# Fitting a minibinder to a bacterial pyrophosphokinase

The surface covered by this binder is largely made of loops rich in glycine, alanine and methionine, bordered by parts of strands and helices. It belongs to 2-amino-4-hydroxy-6-hydroxymethyldihydropteridine pyrophosphokinase, an enzyme of bacterial folate synthesis.

Target sequence: MAAIALGSNLESKFGDREANLEEAVRLIRPLGEVTGVSSFYDTEPVGFLEQPRFLNAALLLETELGPVTLLRELLVVERTMGRERVGAVAKGPRVIDLDLLLYVDAMGRDVVMSTEELVLPHPEMQGRRFVLEPLAEIAPGMVNPVLGLAVMEMLHTLRA

Starting binder, a helical minibinder of 63 residues: GLLQAMRDLQAATARFDSLRVEVYGSGNPSPELRRAVKEARKAHYKAANRYVIRIFEWMARNQ

A model of the two together, with the target as the first chain:
């Protein structure tokens, strides 16, 4: 069982930000069984007011893929939707951002990893309302194994 | 209410833990056992979600 964050702050050949999130969900479905998709949340950028607004969501996926293989498939989805030109990697706004947040194996073990390719649980999720709010809608009891906190508990900490 | 959600979580957790022990003891668990563990895991997280929601609902009412 994997928790995945989705974000979009650009239009694309698929349409607006909502269409981008819907297309990402469609492309993720072959990777397993989608068991939950949150509402789409319109969020303001943190820091610079000139950045486009994000539309954010969370998704739960039951999958036979291991966490590294799943990450690589998510990167393929991003590449497919984002169409990068040859020779450069932009760090600016994207048609779609997909982040692997949490992974629980078939035995119910919370996967903790720290490699160059993949860090699980996602090392910044606990400070990101635009991640925690959608995820709490669909998986409030899912636990960050490093912090020992449920998603709803992490979100409560951020809500003042 | 909250007490029922807690009891449901305890029961779902006990079922899931029992099946995990059975899988660990099997070198090659059957497809039926693998399916049962997956279903018990789903039930466990469903109960956990309900319990966490009930705790925060209770906290909101008792501010």
């Amino acid at each position: 069982m994997a928790a995945i964050a989705l974000g979009s702050n650009l239009e694309s050949k698929f349409g607006d930000r909502e269409a981008n999130l819907e297309e990402a969900v469609r492309l993720i479905r072959p990777l397993g069984e989608v068991t939950g998709v949150s509402s789409f949340y319109d969020t303001e950028p943190v820091g610079f007011l000139e950045q486009p607004r994000f539309l954010n969501a969370a998704l739960l996926l039951e999958t036979e893929l291991g966490p590294v293989t799943l990450l690589r498939e998510l990167l393929v989805v991003e590449r497919t939707m984002g169409r990068e030109r040859v020779g450069a990697v932009a760090k600016g706004p994207r048609v779609i951002d997909l982040d692997l947040l949490l992974y629980v194996d078939a035995m119910g073990r919370d996967v903790v990893m720290s490699t160059e390719e993949l860090v699980l649980p996602h090392p910044e999720m606990q400070g990101r309302r635009f991640v925690l709010e959608p995820l709490a809608e669909i998986a409030p009891g899912m636990v960050n194994p490093v912090l020992g906190l449920a998603v709803m508990e992490m979100l409560h900490t951020l809500r003042a | 209410g909250l007490l029922q959600a807690m009891r449901d979580l305890q029961a779902a957790t006990a079922r899931f833990d029992s099946l995990r022990v059975e899988v660990y003891g099997s070198g090659n668990p059957s497809p039926e056992l693998r399916r049962a563990v997956k279903e018990a895991r789903k039930a466990h997280y469903k109960a956990a979600n309900r319990y966490v929601i009930r705790i925060f609902e209770w906290m909101a009412r008792n501010q």

Every structure and binding outcome here comes from computation, with no experimental measurement behind it. Each step edits the current lead, the best design so far, and is judged against it.

## Step 1: R41N

Problem: What happens when R41N puts a short, neutral amide in place of an arginine in the binder's second helix?

Solution: Predicted binding is reduced, and the starting design remains the lead. Neither version can be placed reliably on the target, so contacts cannot explain the difference.

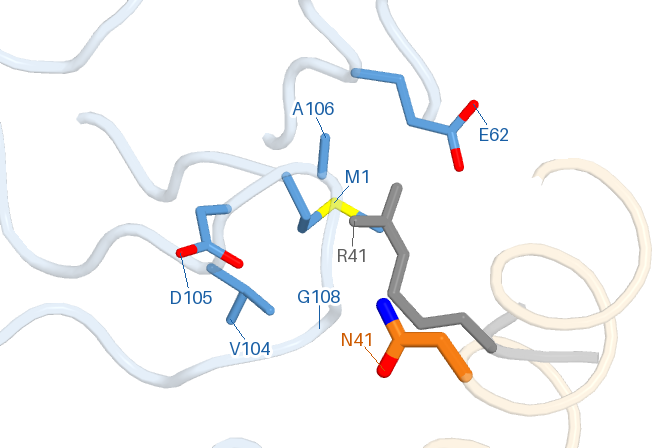
R41N, with the old side chain in gray, the new one in orange, and target residues including Met1, Glu62 and Val104 in blue. In every panel, a dashed line is a polar contact in that particular model; a bond that most other predictions lack is treated as absent in the text.

## Step 2: N49F and V52S

Problem: In the second helix, N49F adds an aromatic ring while V52S trades a hydrophobic side chain for a small polar one. How does the pair fare?

Solution: The pair is computed to be unfavorable and is dropped. Again neither design has a dependable binding mode, and the effects of the two edits cannot be separated.

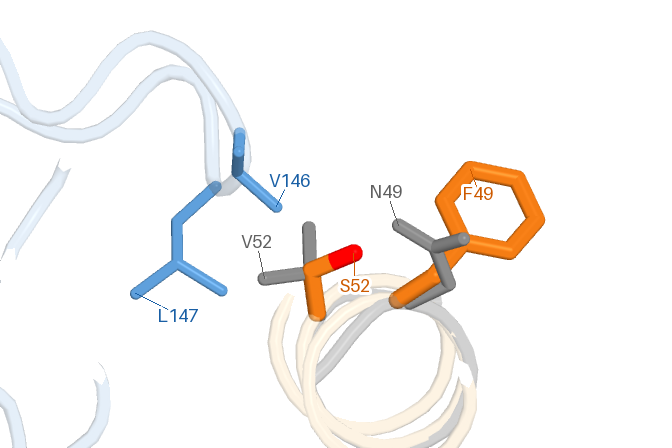
N49F and V52S near target Val146 and Leu147, with the old binder laid onto the new pose.

## Step 3: V23I

Problem: V23I lengthens a branched side chain in the first helix by one carbon. What is the effect?

Solution: The edit is predicted to stabilize the complex greatly, and this variant becomes the current lead. The binder now has a well-defined placement, with its Ile23 resting against target Met107. The extra carbon plausibly improves the hydrophobic fit to this flexible methionine, although there is no reliable valine-containing complex for comparison.

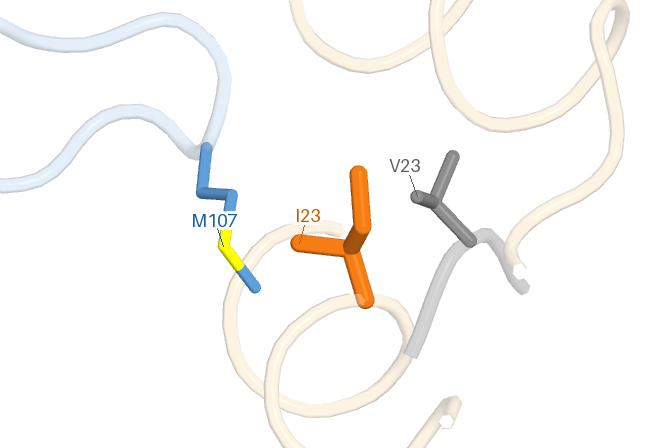
V23I beside target Met107.

## Step 4: F16N

Problem: How does the lead respond when F16N replaces a ring in the first helix with a small amide?

Solution: The variant is expected to be a much weaker binder and is set aside. Binder Phe16 lies against target Gly108, whereas the asparagine variant has no trustworthy placement. Glycine leaves the loop backbone accessible, and a broad nonpolar ring probably covers it better than an amide can.

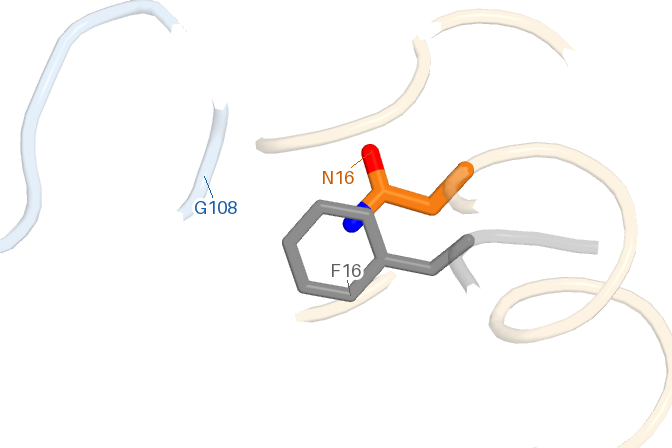
F16N beside target Gly108.

## Step 5: R34Y

Problem: R34Y exchanges a charged side chain in the second helix for an aromatic one. What follows?

Solution: Predicted binding is improved, and R34Y is carried forward. Binder Arg34 has no consistent partner on the target, but Tyr34 settles against target Ala106. Covering that small nonpolar side chain may explain the gain, which comes even though binder Tyr45 loses its hydrogen bond to target Asp110.

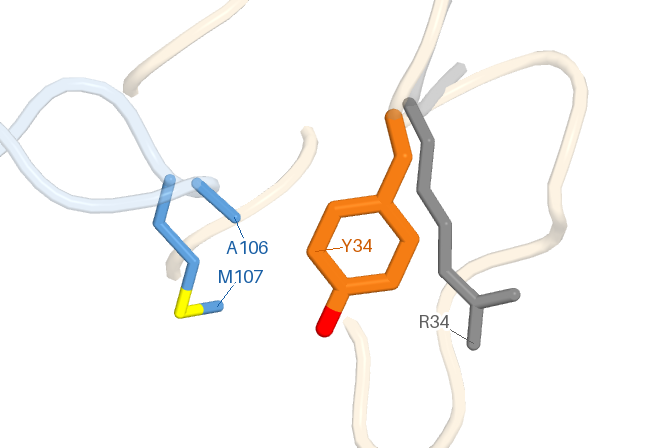
R34Y with target Ala106 and Met107.

## Step 6: R20K

Problem: R20K keeps a positive charge in the first helix but changes the group carrying it. Does this matter?

Solution: Predicted binding is essentially unchanged, so the lead keeps Arg20. The arginine lies along target Gly108 and donates a hydrogen bond to its backbone. Lysine keeps the packing without the bond, which suggests that the bond itself contributes little.

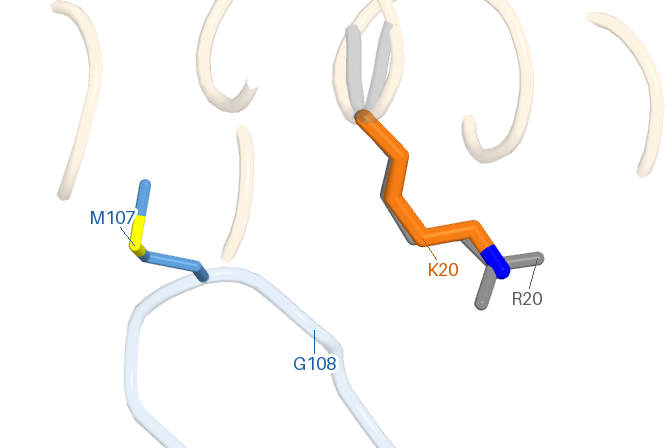
R20K with target Met107 and Gly108.

## Step 7: Y24Q and K42R

Problem: What comes of combining Y24Q in the first helix with K42R in the second?

Solution: The combination is computed to be about neutral, and neither edit is kept. Binder Tyr24 leans on target Met107 and Arg109; Gln24 stays against Arg109 and hydrogen-bonds to the Met107 backbone. Binder Lys42 only grazes target Glu62, while Arg42 presses against it and forms salt bridges with target Glu33 and Glu62. Either both edits matter little or their effects cancel.

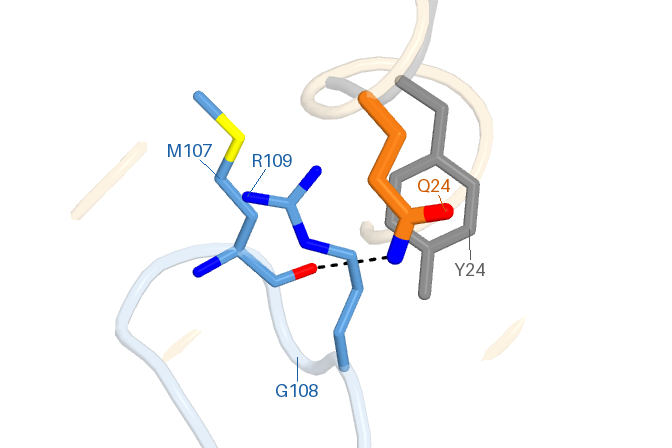
Y24Q with target Met107, Gly108 and Arg109.

## Step 8: F16H and R20S

Problem: F16H and R20S place histidine and serine on neighboring turns of the first helix. How does the variant compare?

Solution: These edits are predicted to destabilize the complex severely and are discarded. In the lead, binder Phe16 and Arg20 both cover target Gly108; without them, no reliable binding mode emerges. Uncovering that loop is a likely cause, but this step cannot apportion the loss.

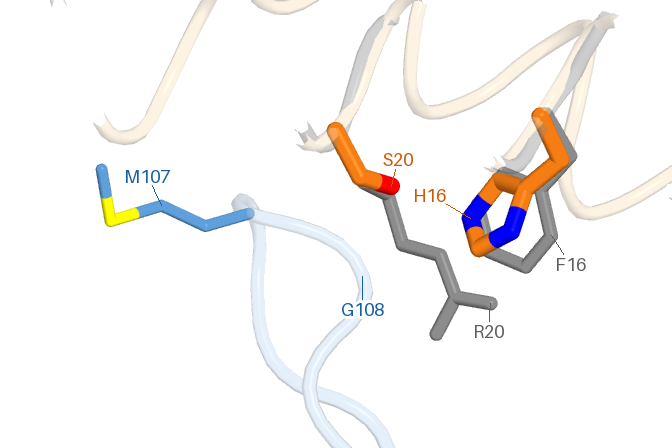
F16H and R20S near target Met107 and Gly108, with the variant laid onto the earlier design's pose.

## Step 9: Y45L and I55L

Problem: Y45L and I55L both introduce leucine into the second helix. What is the result?

Solution: The variant is expected to be a stronger binder, and both edits enter the current lead. Binder Tyr45 touches target Met1 and Met142, while Leu45 retains only Met142. Binder position 55 makes no lasting contact before or after. Leucine may suit the methionine surface, or the edit at 55 may help the helix, but the contacts do not explain the gain and neither edit can take sole credit.

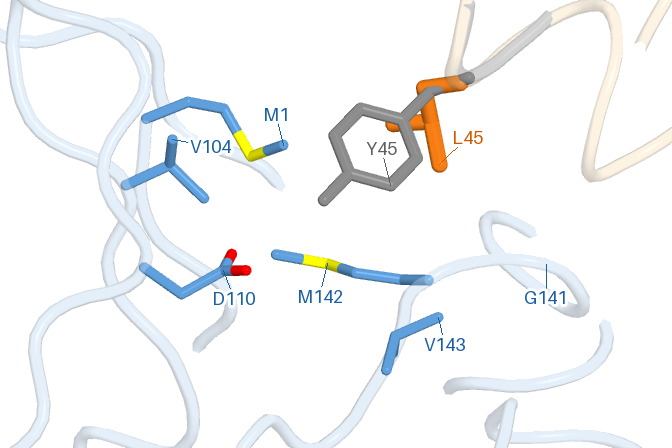
Y45L among target residues including Met1, Asp110 and Met142.

## Step 10: F16I and R20L

Problem: What happens when F16I and R20L make both first-helix positions aliphatic?

Solution: Predicted binding is sharply reduced, and the lead stands. Binder Ile16 has no stable target contact, and Leu20 meets target Met107, so neither holds target Gly108 and the backbone hydrogen bond disappears.

The disturbance spreads. Binder Tyr34 leaves target Ala106, binder Arg41 shifts from target Met1 to Gly108, and binder Tyr24 swaps packing against target Arg109 for a hydrogen bond. A new salt bridge from binder Lys42 to target Glu33 does not compensate. Hydrophobic character alone seems insufficient here without a matching shape.

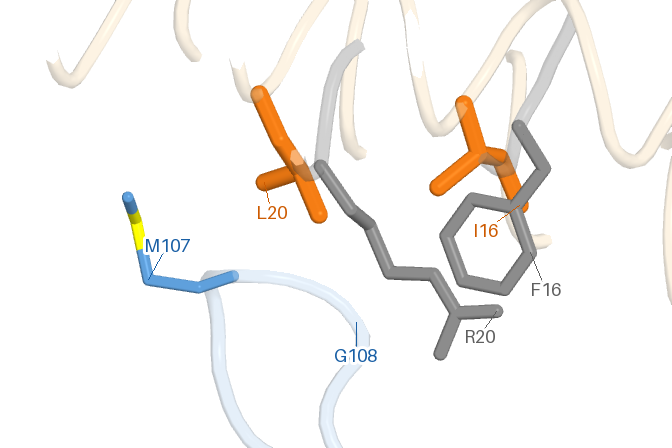
F16I and R20L with target Met107 and Gly108.

## Step 11: F56Y

Problem: F56Y adds a hydroxyl to a ring toward the end of the second helix. What does it do?

Solution: The edit is computed to make little difference, and the binder keeps Phe56. Either ring sits against Met152, Glu153 and His156 on a target helix. The shared ring appears to do the work, with the hydroxyl simply tolerated.

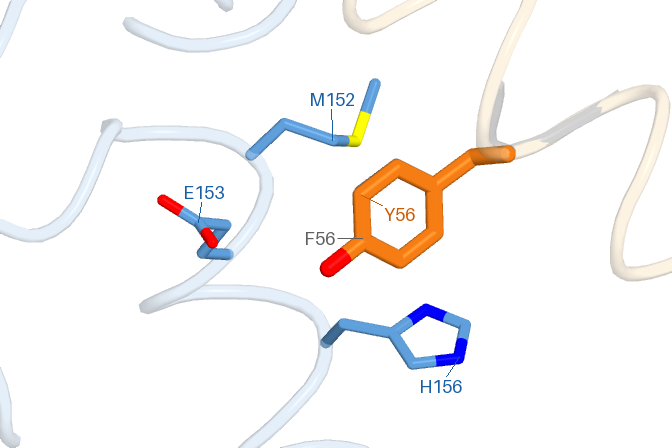
F56Y with target Met152, Glu153 and His156.

## Step 12: K42R

Problem: How does the second-helix edit K42R perform by itself?

Solution: Predicted binding stays about the same, so the binder retains Lys42. Arginine again turns a glancing contact with target Glu62 into closer packing and salt bridges to target Glu33 and Glu62. Surface charges must shed water to pair up, and that cost may offset the attraction.

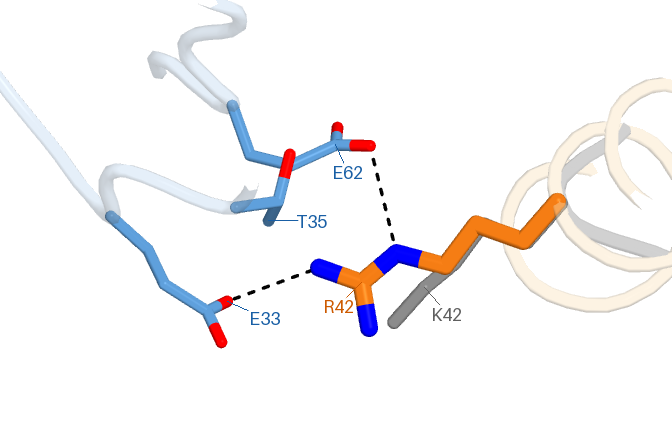
K42R with target Glu33, Thr35 and Glu62.

## Step 13: F16H

Problem: F16H alone puts a smaller, polar aromatic ring in the first helix. What is its effect?

Solution: It is computed to be strongly unfavorable and is rejected. Binder His16 only brushes target Gly108, which Phe16 covers. This edit could therefore account for much of the loss in step 8. Taken with the asparagine and isoleucine variants, it suggests that the site needs a side chain that is at once broad, flat and nonpolar.

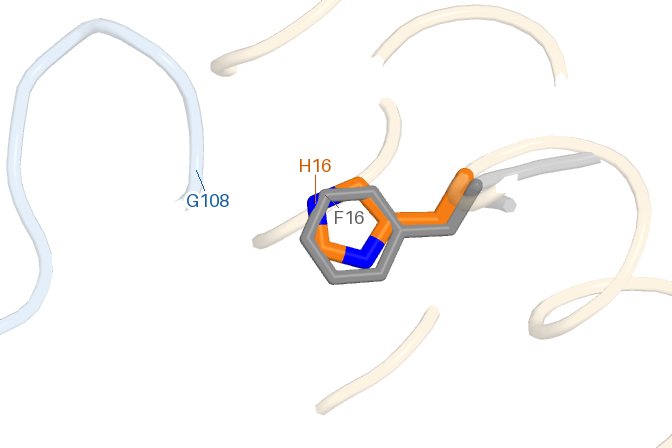
F16H beside target Gly108.

## Step 14: Y24M

Problem: Y24M replaces a first-helix ring with a flexible, sulfur-containing chain. How does the design fare?

Solution: The variant is expected to bind about as well as the lead, which keeps Tyr24. Binder Met24 gives up target Met107 but stays against target Arg109. Tyrosine, glutamine and methionine all reach that arginine, which may be why this position is permissive.

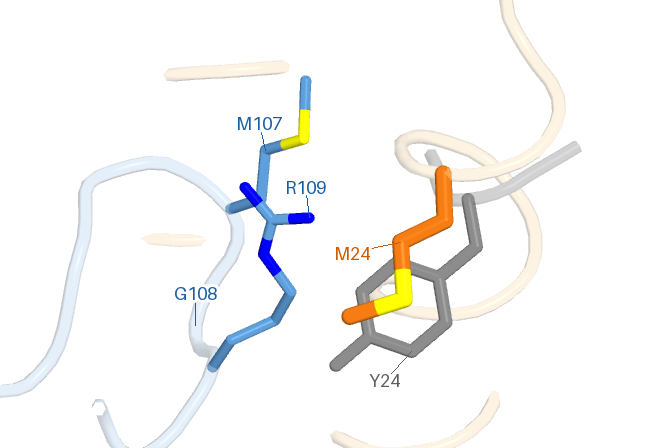
Y24M with target Met107, Gly108 and Arg109.

## Step 15: F56S

Problem: What follows when F56S puts a small polar residue late in the second helix?

Solution: A large destabilization of the complex is predicted, and the edit is dropped. Binder Phe56 spans target Met152, Glu153 and His156, while the serine variant cannot be positioned with confidence. Since tyrosine is tolerated, the likely cause is the missing ring surface rather than the added hydroxyl.

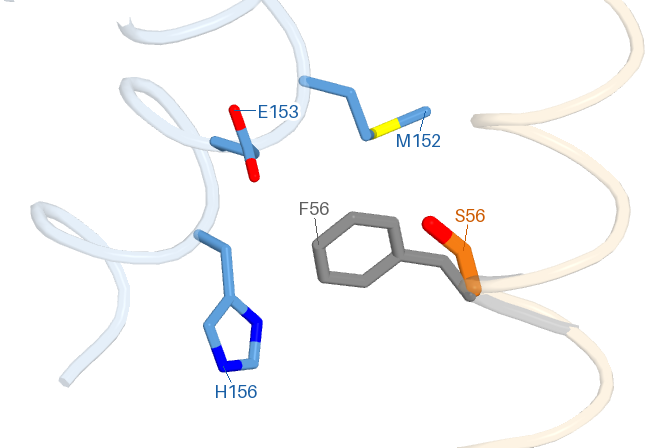
F56S near target Met152, Glu153 and His156, with the variant laid onto the earlier design's pose.

## Step 16: L45F

Problem: L45F returns a ring to this second-helix position, now without a hydroxyl. Does it change the outcome?

Solution: Predicted binding is effectively unchanged, and the binder keeps Leu45. Leucine touches target Met142; phenylalanine also reaches target Met1, Leu60 and Ala139. Meanwhile binder Arg41 loses its contact with Met1, so the larger ring may partly take over surface that a neighbor already covers.

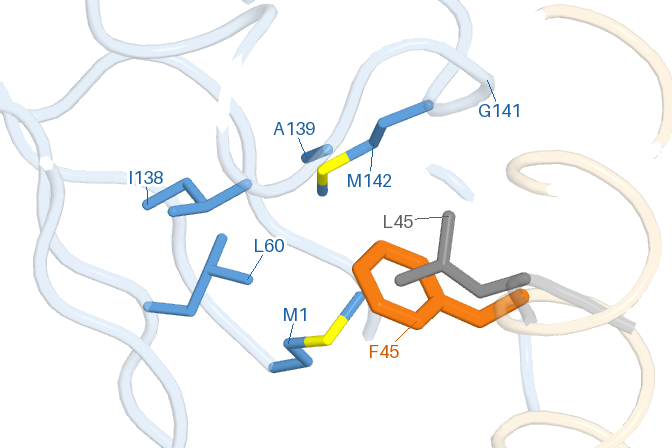
L45F among target residues including Met1, Leu60, Ala139 and Met142.

## Step 17: R20N and R41I

Problem: R20N and R41I replace an arginine in each helix with a shorter, uncharged residue. What results?

Solution: The variant is expected to be a far weaker binder, so the lead is retained. Binder Asn20 loses the arginine's hold on target Gly108 and only skims Met107. Binder Arg41 lies across target Met1 and Val104 and forms a salt bridge with Glu62, whereas Ile41 meets Gly108 instead.

Elsewhere, binder Tyr24 separates from target Met107 and Arg109, and binder Tyr34 from target Ala106. Binder Phe16 gains contact with Met107, and binder Lys38 and Lys42 pair with target Glu64 and Glu62 respectively, without making up the loss. The interface probably shifts when the long side chains go, though neither edit is isolated here.

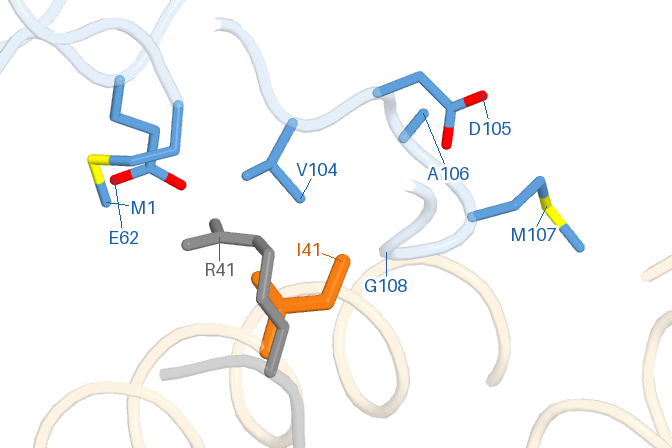
R41I among target residues including Met1, Glu62, Val104 and Gly108.

## The resulting design

The best design overall is the lead from step 9, carrying V23I, R34Y, Y45L and I55L. Its predicted binding is far better than that of the start, and its interface is modelled with confidence.

Final sequence: GLLQAMRDLQAATARFDSLRVEIYGSGNPSPELYRAVKEARKAHLKAANRYVIRLFEWMARNQ

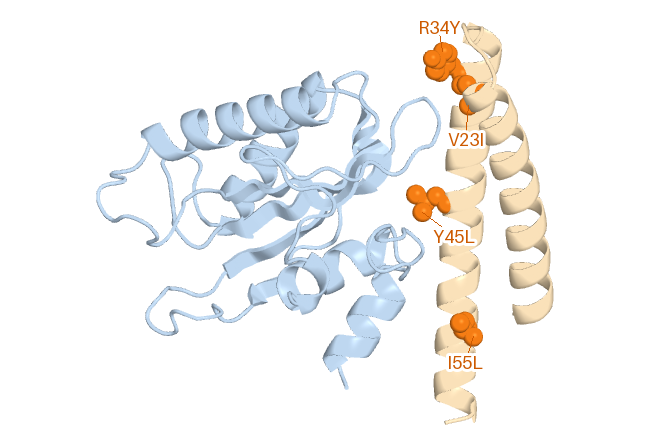
The whole final complex, with the target in pale blue, the binder in pale orange and the side chains that differ from the start as orange spheres.

## What this target wants from a binder

The predictions favor close coverage of the target loop from Ala106 to Arg109. On the binder, that means a flat nonpolar ring at 16 and a long arginine or lysine at 20, both over target Gly108. It also means isoleucine at 23 against target Met107 and tyrosine at 34 against target Ala106.

They also favor an aromatic anchor at binder position 56, phenylalanine or tyrosine, against target Met152, Glu153 and His156. Between these sites, binder Arg41 offers a long chain to target Met1 and Val104 and a charge to Glu62, while leucine or phenylalanine at 45 covers target Met142. Binder Ala48, Asn49, Val52 and Ile53 line the target loop from Ala139 to Gly141, though their individual contributions are untested.

The predictions argue against smaller polar residues at binder positions 16 and 56, against shortening Arg41, and against the pairs F16I with R20L and N49F with V52S. Binder positions 24 and 42 allow more freedom, and extra salt bridges from 42 bring no clear predicted gain.